# Designing an antibody against *Clavibacter michiganensis* inositol-phosphate phosphatase

Target, inositol-phosphate phosphatase: MNTGVPLSLALVGTGFSYDAETRMRQGRVVTDLLGEVRDIRRIGAASLDLCDVAAGRTDACFERGLKPWDHAAGALIAAEAGARVTGTGGGPASAELLIAAHPELARALEERLERPRA

Starting antibody Fv, numbered sequentially along its heavy (H:) and light (L:) chains: VH: EVKLVESGGGLVQPGGSLRLSCATSGFDLIFYYMAWVRQPPGKALEWLAFINTNEKRVTTDYSASVKGRFTISRDNSQSILYLQMNTLRAEDSATYYCARDSFYGPDGGYWGQGTLVTVSA VL: QVLMTQTPLSLPVSLGDQASISCRSSQSLVNDYGNTFLEWYLQKPGQSPKLLIYKVSNRASGVPDRFSGSGSGTDFTLKISRVEAEDLGVYYCFQDSFTPATFGGGTKLEIK

Folding the sequences together gives this model.
Amino acid sequence: MNTGVPLSLALVGTGFSYDAETRMRQGRVVTDLLGEVRDIRRIGAASLDLCDVAAGRTDACFERGLKPWDHAAGALIAAEAGARVTGTGGGPASAELLIAAHPELARALEERLERPRA
Amino acid sequence: EVKLVESGGGLVQPGGSLRLSCATSGFDLIFYYMAWVRQPPGKALEWLAFINTNEKRVTTDYSASVKGRFTISRDNSQSILYLQMNTLRAEDSATYYCARDSFYGPDGGYWGQGTLVTVSA
Amino acid sequence: QVLMTQTPLSLPVSLGDQASISCRSSQSLVNDYGNTFLEWYLQKPGQSPKLLIYKVSNRASGVPDRFSGSGSGTDFTLKISRVEAEDLGVYYCFQDSFTPATFGGGTKLEIK
């Protein structure tokens, strides 16, 4: 897993919900985030996003709406590679939010996910 | 231990300029939005400005009371936040605080001890 | 710009009393992503402000559980269940849901 990468240089993976209303809100967040990060990657599977962070192919990922078995398995893989997996407010990962990144990058990313442009 | 130490305050005449510094330690400035807040003697707190973390696309914003006169900036390599204050007025007399953005939950809400600016003829 | 109105401006209490401070905003503090950044600070005489509550109801590190925050939309409350001498000072609410961020006018908690 990559360390010391600031948000502005970060390659960030994510996915979109199958629910259209949720996906529209996610799109607004991603639109704002594109101005803050190096680039966004969409891979289409949460377990692959977590593996990419673990392998250092991306610097961070965030997901919403994951089933418990999806984030539990991926979180173990990411943790073995030295990645921190957290959720809302730095708490346990959940369907509400999963973030995998080095701790300081994870905090910076969560702020961007919760505050429009700023 | 997170520390924020303001300096550069003092007595200045109306129309003058001052540059405030905020030395930061115990955290990496590149990961945190930063702000300036002031408090005139005996009055309420007033938020002044913020600066984002994106070195390539610096974003700032200001309260209407200081926009166009004050400039927030930072030097990440030196861990210093700045406030350039131009065209100072008597109503700018206050204690000036630098602050780490409060979003970060347990890691948020850190303020310096302040530096006093007095604008007087 | 979001206006923040605190009441009361001064709140005299006896030690051990419950205290309640209100903060109202001129518009909903729910931001475009659905989050509410409403905070409470305490400033003791001669000191810089210290964060008590963030995101409406979460206590900052080291803040006693006698402090609680609540509210939504435009209407927010800070409660102190049993006032102690160390709680005296000026309380500010603060919103950072919308730029420019804004403070309330302050509420002085003082001994009767």
């Amino acid at each position: 897993m990559n360390t010391g990468v600031p948000l502005s240089l970060a390659l960030v993976g994510t996915g979109f919900s199958y629910d259209a209303e949720t996906r529209m809100r996610q799109g607004r967040v991603v639109t704002d985030l594109l101005g803050e990060v190096r680039d966004i990657r969409r891979i289409g599977a949460a377990s692959l996003d977590l593996c990419d962070v673990a392998a250092g192919r991306t610097d961070a990922c965030f997901e919403r709406g994951l089933k418990p078995w999806d984030h539990a398995a991926g979180a173990l893989i990411a943790a073995e590679a030295g990645a921190r997996v957290t959720g809302t407010g730095g708490g346990p990962a959940s369907a509400e939010l999963l973030i995998a990144a080095h701790p300081e990058l994870a905090r910076a990313l969560e702020e961007r996910l919760e505050r429009p442009r700023a | 231990e997170v520390k924020l130490v303001e300096s550069g305050g003092g007595l200045v005449q109306p129309g003058g300029s001052l540059r405030l510094s905020c030395a930061t330690s115990g955290f990496d400035l590149i990961f945190y939005y930063m702000a300036w807040v002031r408090q005139p003697p005996g009055k309420a707190l007033e938020w002044l400005a913020f600066i984002n973390t994106n070195e390539k696309r610096v974003t700032t914003d200001y309260s209407a009371s200081v926009k166009g006169r004050f400039t927030i900036s930072r030097d990440n390599s030196q861990s210093i936040l700045y406030l350039q204050m131009n065209t100072l007025r008597a109503e700018d007399s206050a204690t000036y605080y630098c602050a780490r953005d409060s979003f970060y939950g347990p890691d948020g809400g850190y303020w310096g001890q302040g530096t006093l600016v007095t604008v007087s003829a | 710009q979001v206006l923040m109105t605190q009441t009361p401006l001064s709140l005299p209490v006896s030690l051990g009393d419950q205290a309640s401070i209100s903060c109202r905003s001129s518009q909903s503090l729910v931001n475009d992503y659905g989050n509410t950044f409403l905070e409470w600070y305490l400033q003791k005489p001669g000191q810089s402000p210290k964060l008590l509550i963030y995101k409406v109801s979460n206590r900052a590190s080291g803040v006693p559980d006698r402090f609680s925050g609540s509210g939504s939309g435009t209407d927010f409350t800070l409660k102190i269940s049993r006032v102690e001498a160390e709680d005296l000072g000026v309380y500010y609410c603060f919103q950072d849901s919308f730029t420019p961020a804004t403070f309330g006018g302050g509420t002085k908690l003082e001994i009767k």

Every structure and binding effect here is a computed prediction, not a laboratory measurement.

## Along the target helix from Glu104 to Glu114

What does H:D28N/H:F103L do to the starting antibody? The mutant is predicted to bind more tightly and becomes the working design. H:Asp28, in CDR-H1, sits near the target's Glu104 (unprefixed residues are always the target's). Asparagine removes that meeting of negative charges and hydrogen-bonds to Glu104 through its backbone. In CDR-H3, H:Leu103 keeps only Glu111 from the phenylalanine's broader footprint. Charge relief may explain the gain, but neither change is tested alone.

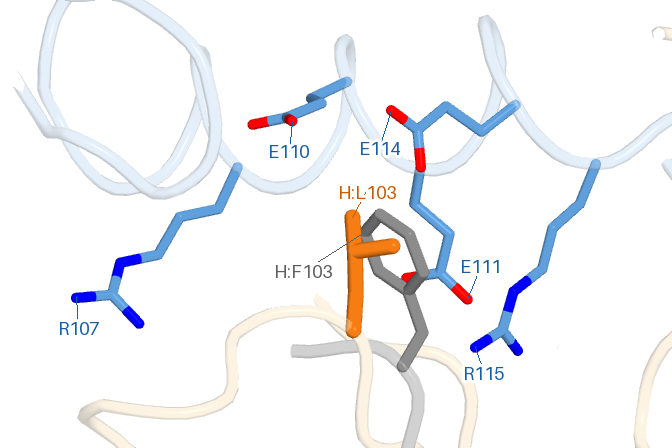
H:F103L, with the old side chain in gray, the new in orange, and target residues including Glu110, Glu111 and Arg115 in blue. Each close-up shows one of several predicted models, with close polar atoms joined by dashes; the description keeps to bonds found in a majority of the models.

How does H:Y104R/H:D107S fare in CDR-H3? It scores far below the working design, with no reliable bound structure. H:Tyr104 lies against Gly89, Arg107 and Glu110, while H:Asp107 forms a salt bridge with Arg107. Removing the acid and adding a positive charge probably makes this loop a poor partner for that arginine.

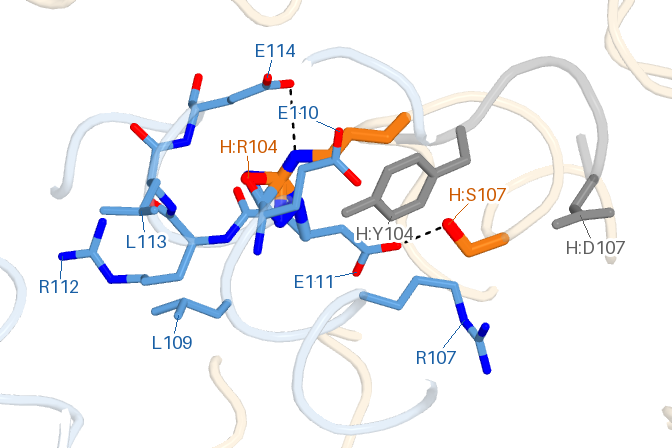
H:Y104R/H:D107S with Arg107, Glu110 and Glu111.

What about the conservative pair H:T59S/L:N35Q? Predicted binding is much weaker, and the antibody's placement is uncertain. H:Thr59, in CDR-H2, has no consistent contact, whereas L:Asn35, in CDR-L1, hydrogen-bonds to the Glu114 backbone. The longer glutamine may spoil that geometry, though an indirect effect of the serine remains possible.

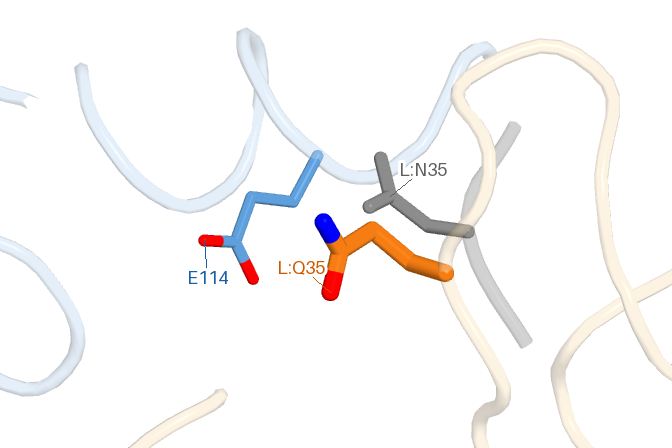
L:N35Q with Glu114.

What happens when H:F31L/H:Y32Q replaces neighboring rings in CDR-H1? The mutant scores far below the working design and cannot be placed with confidence. H:Phe31 covers Val5, Pro6, Glu104, Leu105 and Ala108, and H:Tyr32 hydrogen-bonds to Glu104. The smaller replacements may neither fill this largely hydrophobic patch nor reach the acid.

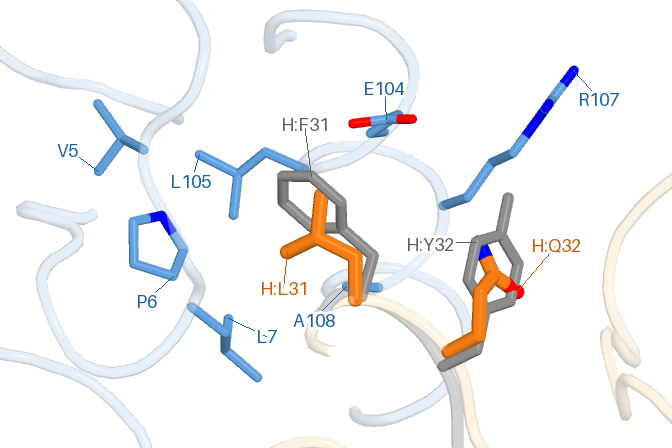
H:F31L/H:Y32Q with Val5, Pro6, Glu104 and Leu105.

And H:F31N/H:D101G? It is predicted to bind far more weakly, again without a dependable structure. Polar asparagine replaces the ring on that patch, while glycine removes the CDR-H3 carboxylate that pairs with Arg115 and Arg117. Any relief from H:Asp101's closeness to Glu111 seems outweighed.

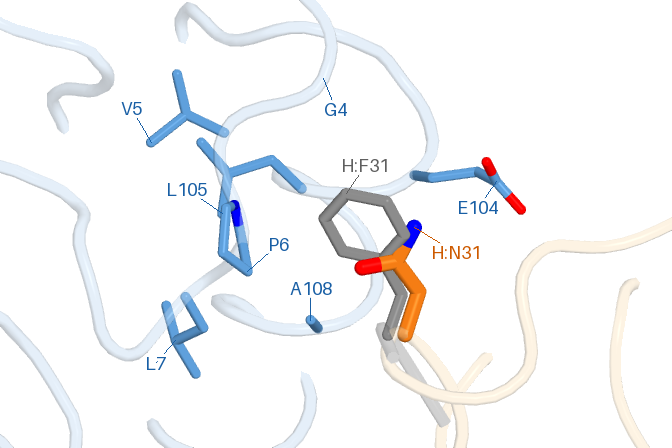
H:F31N overlaid on the earlier design's pose, with Val5, Pro6 and Leu105.

Where does H:Y32K/L:K55S land? Far below the working design, with no trustworthy pose to inspect. It removes the tyrosine that bonds to Glu104 and the CDR-L2 lysine that pairs with Glu114. Lysine near Glu104 sounds attractive, but a flexible charged chain may be a poor substitute for a ring.

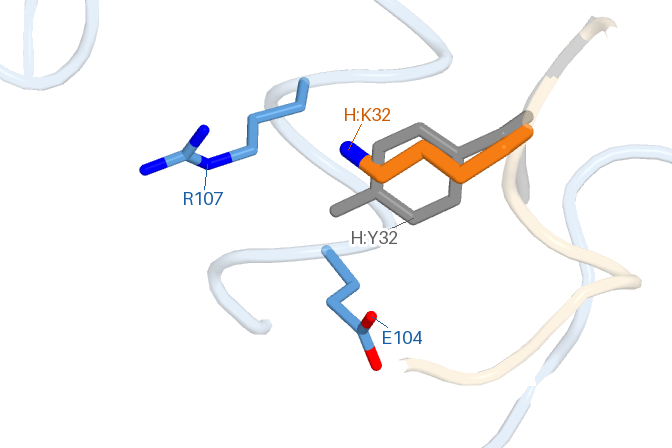
H:Y32K overlaid on the earlier design's pose, with Glu104 and Arg107.

## CDR-H2, CDR-H1 and CDR-L1

What comes of H:T53N/H:E55D, at CDR-H2 positions without steady contacts? This mutant scores above the working design, and both changes are kept. H:Asn53 hydrogen-bonds to the Ala108 backbone and H:Asp55 to Ser8, while H:Lys56 settles against Ser8. H:Tyr33 gives up Arg112 and Arg117 for Ala118. The new polar groups appear to have the reach this surface needs.

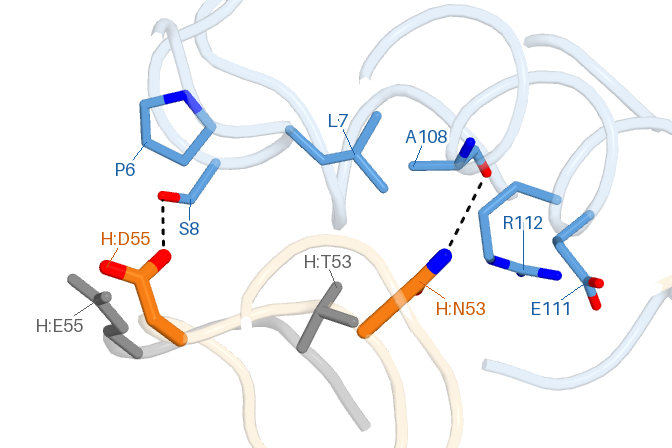
H:T53N/H:E55D with Ser8, Ala108 and Arg112.

What does H:Y33S do by itself? It is predicted to bind more tightly and carries forward. The CDR-H1 tyrosine rests against Glu111 and Ala118; serine instead hydrogen-bonds to Glu111. H:Asn53 now bonds to Glu111 too, and H:Phe50 meets Arg117, suggesting that the small side chain lets its neighbors approach.

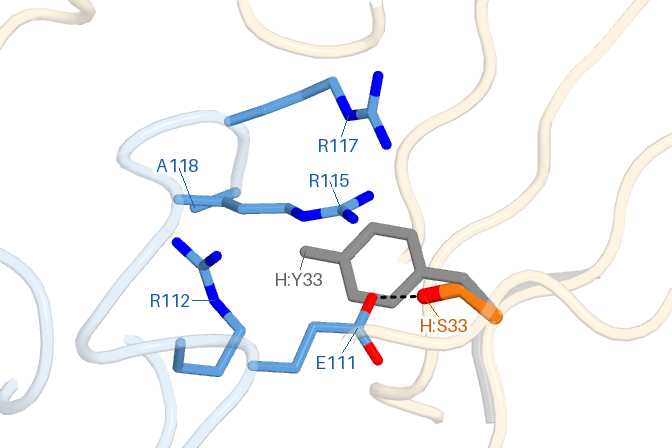
H:Y33S with Glu111, Arg117 and Ala118.

How about exchanging rings for charges with H:F50E/L:Y33R? The mutant scores above the working design and takes its place. In CDR-H2, H:Glu50 turns simple packing against Arg117 into a salt bridge. In CDR-L1, L:Arg33 replaces a hydrogen bond to the target's Asp32 with a salt bridge and also bonds to the Leu113 backbone. H:Asp101 gains a bridge to Arg107, while L:Lys55 loses its own to Glu114. Matching charges probably helps, though the credit cannot be divided.

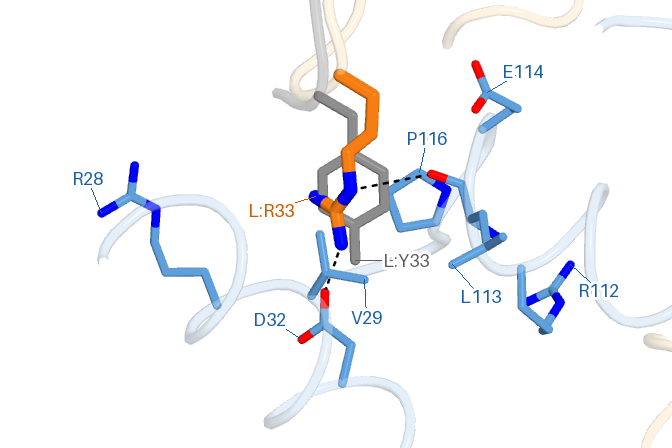
L:Y33R with the target's Val29, Asp32 and Leu113.

What follows from H:L103N/L:R33F? Predicted binding is weaker. L:Phe33 packs broadly, including on Val29 and Pro116, but its ring cannot reproduce the arginine's bonds to Asp32 and Leu113. H:Asn103 leaves the leucine's site on Glu110, Glu111 and Arg115 for Arg107, and H:Glu50 loses its bridge to Arg117. The wider packing apparently does not compensate.

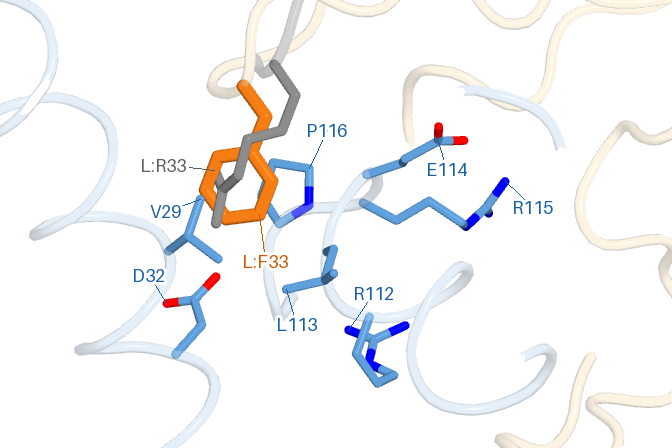
L:R33F with the target's Val29, Asp32 and Pro116.

## CDR-H3 and the surface around Arg107

How does H:I30L/H:D107E, which preserves each side chain's character, compare? It scores below the working design. H:Leu30 touches Pro6 as isoleucine does, while H:Glu107 loses the aspartate's glancing contact with Arg107. The clearer loss is indirect: H:Tyr32 lets go of Glu104, which may account for the drop.

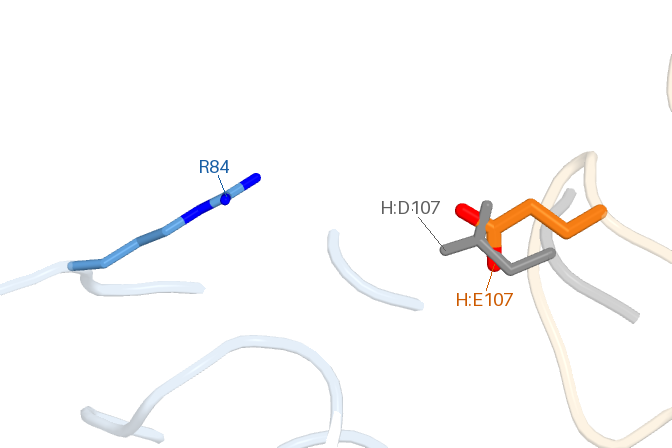
H:D107E with the target's Arg84.

What does H:L103D/L:S97Y bring? The mutant is predicted to bind much more weakly. H:Asp103 pairs with Arg107, and in CDR-L3, L:Tyr97 covers Pro116, Arg117 and Ala118, where serine only grazes Arg117. But the leucine's packing disappears, as do H:Asp101's bonds to Arg107. The new acid may compete for that arginine, although the contacts do not fully explain so large a fall.

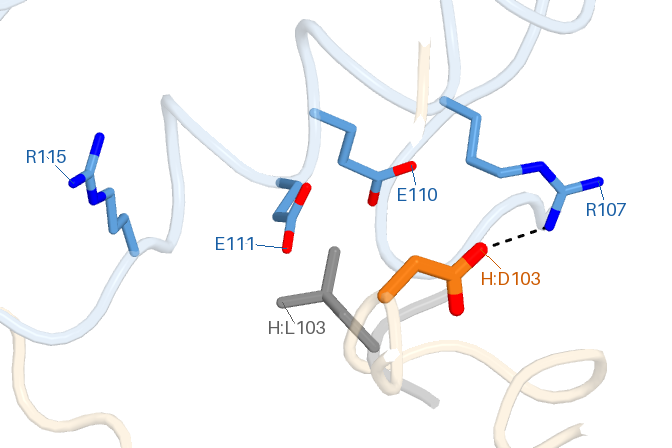
H:L103D with Arg107, Glu110 and Glu111.

And H:L103N/H:Y104K, side by side in CDR-H3? This pair scores below the working design. H:Asn103 finds no steady partner, and H:Lys104 abandons the tyrosine's site on Gly89, Gly90, Arg107 and Glu110 to lie by Glu111 and the like-charged Arg115. Polar side chains seem less able to seat the loop.

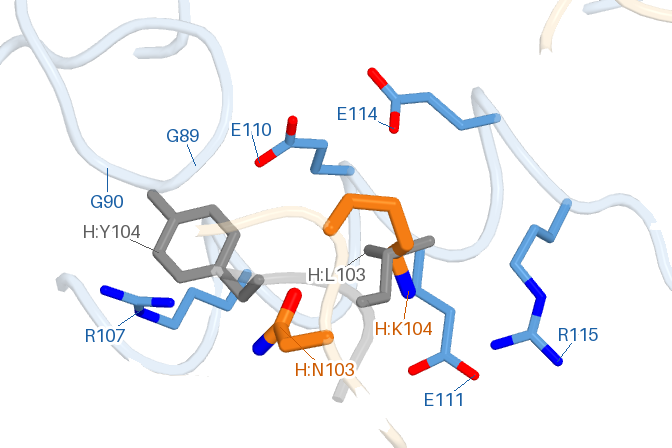
H:L103N/H:Y104K with Gly89, Arg107, Glu111 and Arg115.

What is the effect of H:F27S/H:Y104L? It is predicted to weaken binding. Position H:27 only brushes Glu104 with either side chain. H:Leu104 lies on Glu110, Glu111 and Glu114, away from the glycines, and H:Asp101 loses its bridge to Arg107. Since lysine also leaves that site, a flat ring may be what fits there.

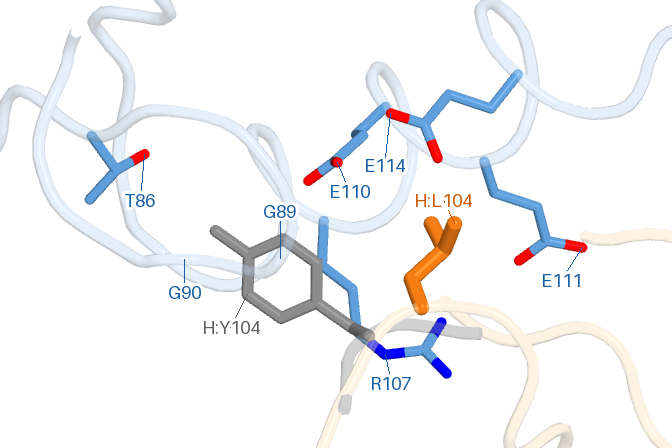
H:Y104L with Gly89, Gly90, Glu110 and Glu114.

## Around the target's Glu36 and C-terminal end

What if H:S33Y/L:R33Y restores the original tyrosines at these positions? The mutant scores below the working design. H:Tyr33 bonds to Arg112, but the hydrogen bonds from H:Ser33 and H:Asn53 to Glu111 vanish, along with H:Glu50's bridge to Arg117. L:Tyr33 offers Asp32 a hydrogen bond in place of a salt bridge. This agrees with the earlier results at both positions.

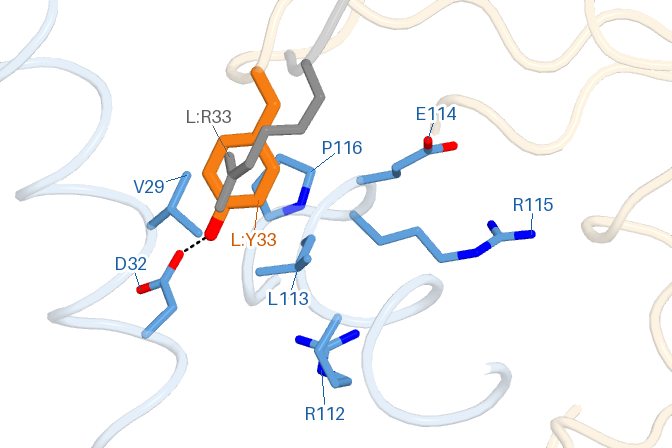
L:R33Y with the target's Val29, Asp32 and Leu113.

How does the single change H:N54R turn out? It is predicted to bind more weakly. The CDR-H2 asparagine touches Ser8 and hydrogen-bonds to both backbone and side chain of Glu36. Arginine forms a salt bridge with Glu36 and reaches the Ala118 backbone, but sits close to Arg112. That repulsion and the lost asparagine contacts probably outweigh the gains.

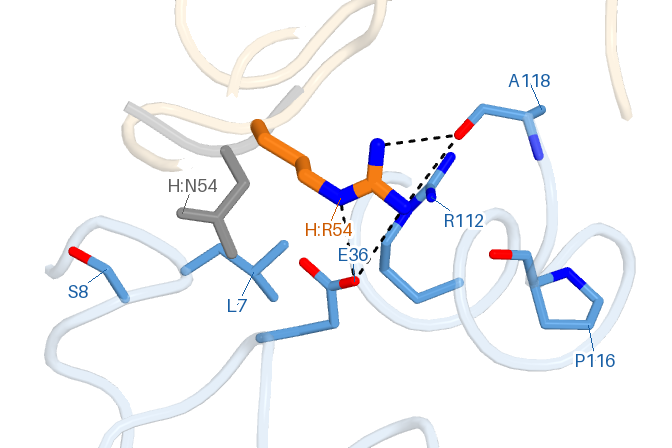
H:N54R with Ser8, Glu36 and Arg112.

What do we get from H:S102Y/L:N35L? It scores about level with the working design and is not adopted. Where serine just skims Arg107, H:Tyr102 bonds to Arg107 and Glu114 and packs against Glu111 and Arg115. However, L:Leu35 cannot make the asparagine's hydrogen bonds to Glu114, and H:Asp101 releases Arg107. Gains and losses plausibly cancel.

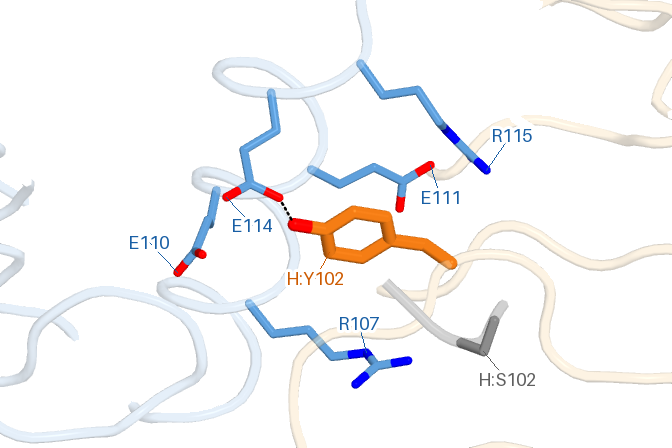
H:S102Y with Arg107, Glu111, Glu114 and Arg115.

## The whole interface

The best design carries H:D28N/H:Y33S/H:F50E/H:T53N/H:E55D/H:F103L/L:Y33R. It is predicted to bind far more tightly than the start, with a confidently modelled interface.

Its sequence: VH: EVKLVESGGGLVQPGGSLRLSCATSGFNLIFYSMAWVRQPPGKALEWLAEINNNDKRVTTDYSASVKGRFTISRDNSQSILYLQMNTLRAEDSATYYCARDSLYGPDGGYWGQGTLVTVSA VL: QVLMTQTPLSLPVSLGDQASISCRSSQSLVNDRGNTFLEWYLQKPGQSPKLLIYKVSNRASGVPDRFSGSGSGTDFTLKISRVEAEDLGVYYCFQDSFTPATFGGGTKLEIK

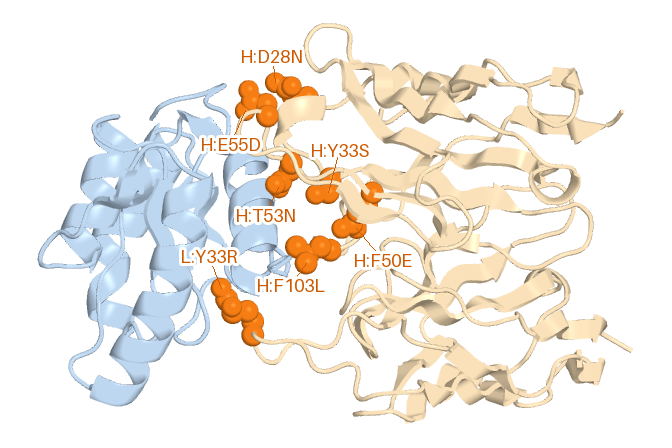
The final complex, with the target in pale blue, the antibody in pale orange, and side chains that differ from the start as orange spheres.

So what does this target want? Most changes come in pairs, so most preferences are inferred. For packing, the predictions favor aromatic rings at H:31 over Val5 and Pro6, at H:32 beside Glu104, and at H:104 against Gly89 and Gly90, with leucine at H:103. For charge, they favor acids at H:50, H:101 and L:96 facing Arg107, Arg115 and Arg117, arginine at L:33 facing Asp32, and a neutral residue at H:28 near Glu104. For hydrogen bonds, they favor short polar side chains: serine at H:33 and asparagine at H:54, each supported by a single change, along with asparagine at H:53 and L:35 and aspartate at H:55.

The predictions argue against removing those rings, returning a bulky tyrosine to H:33, making H:103 polar, or placing positive charges beside target arginines at H:54 and H:104. A new salt bridge appears to help only when it suits the contacts around it.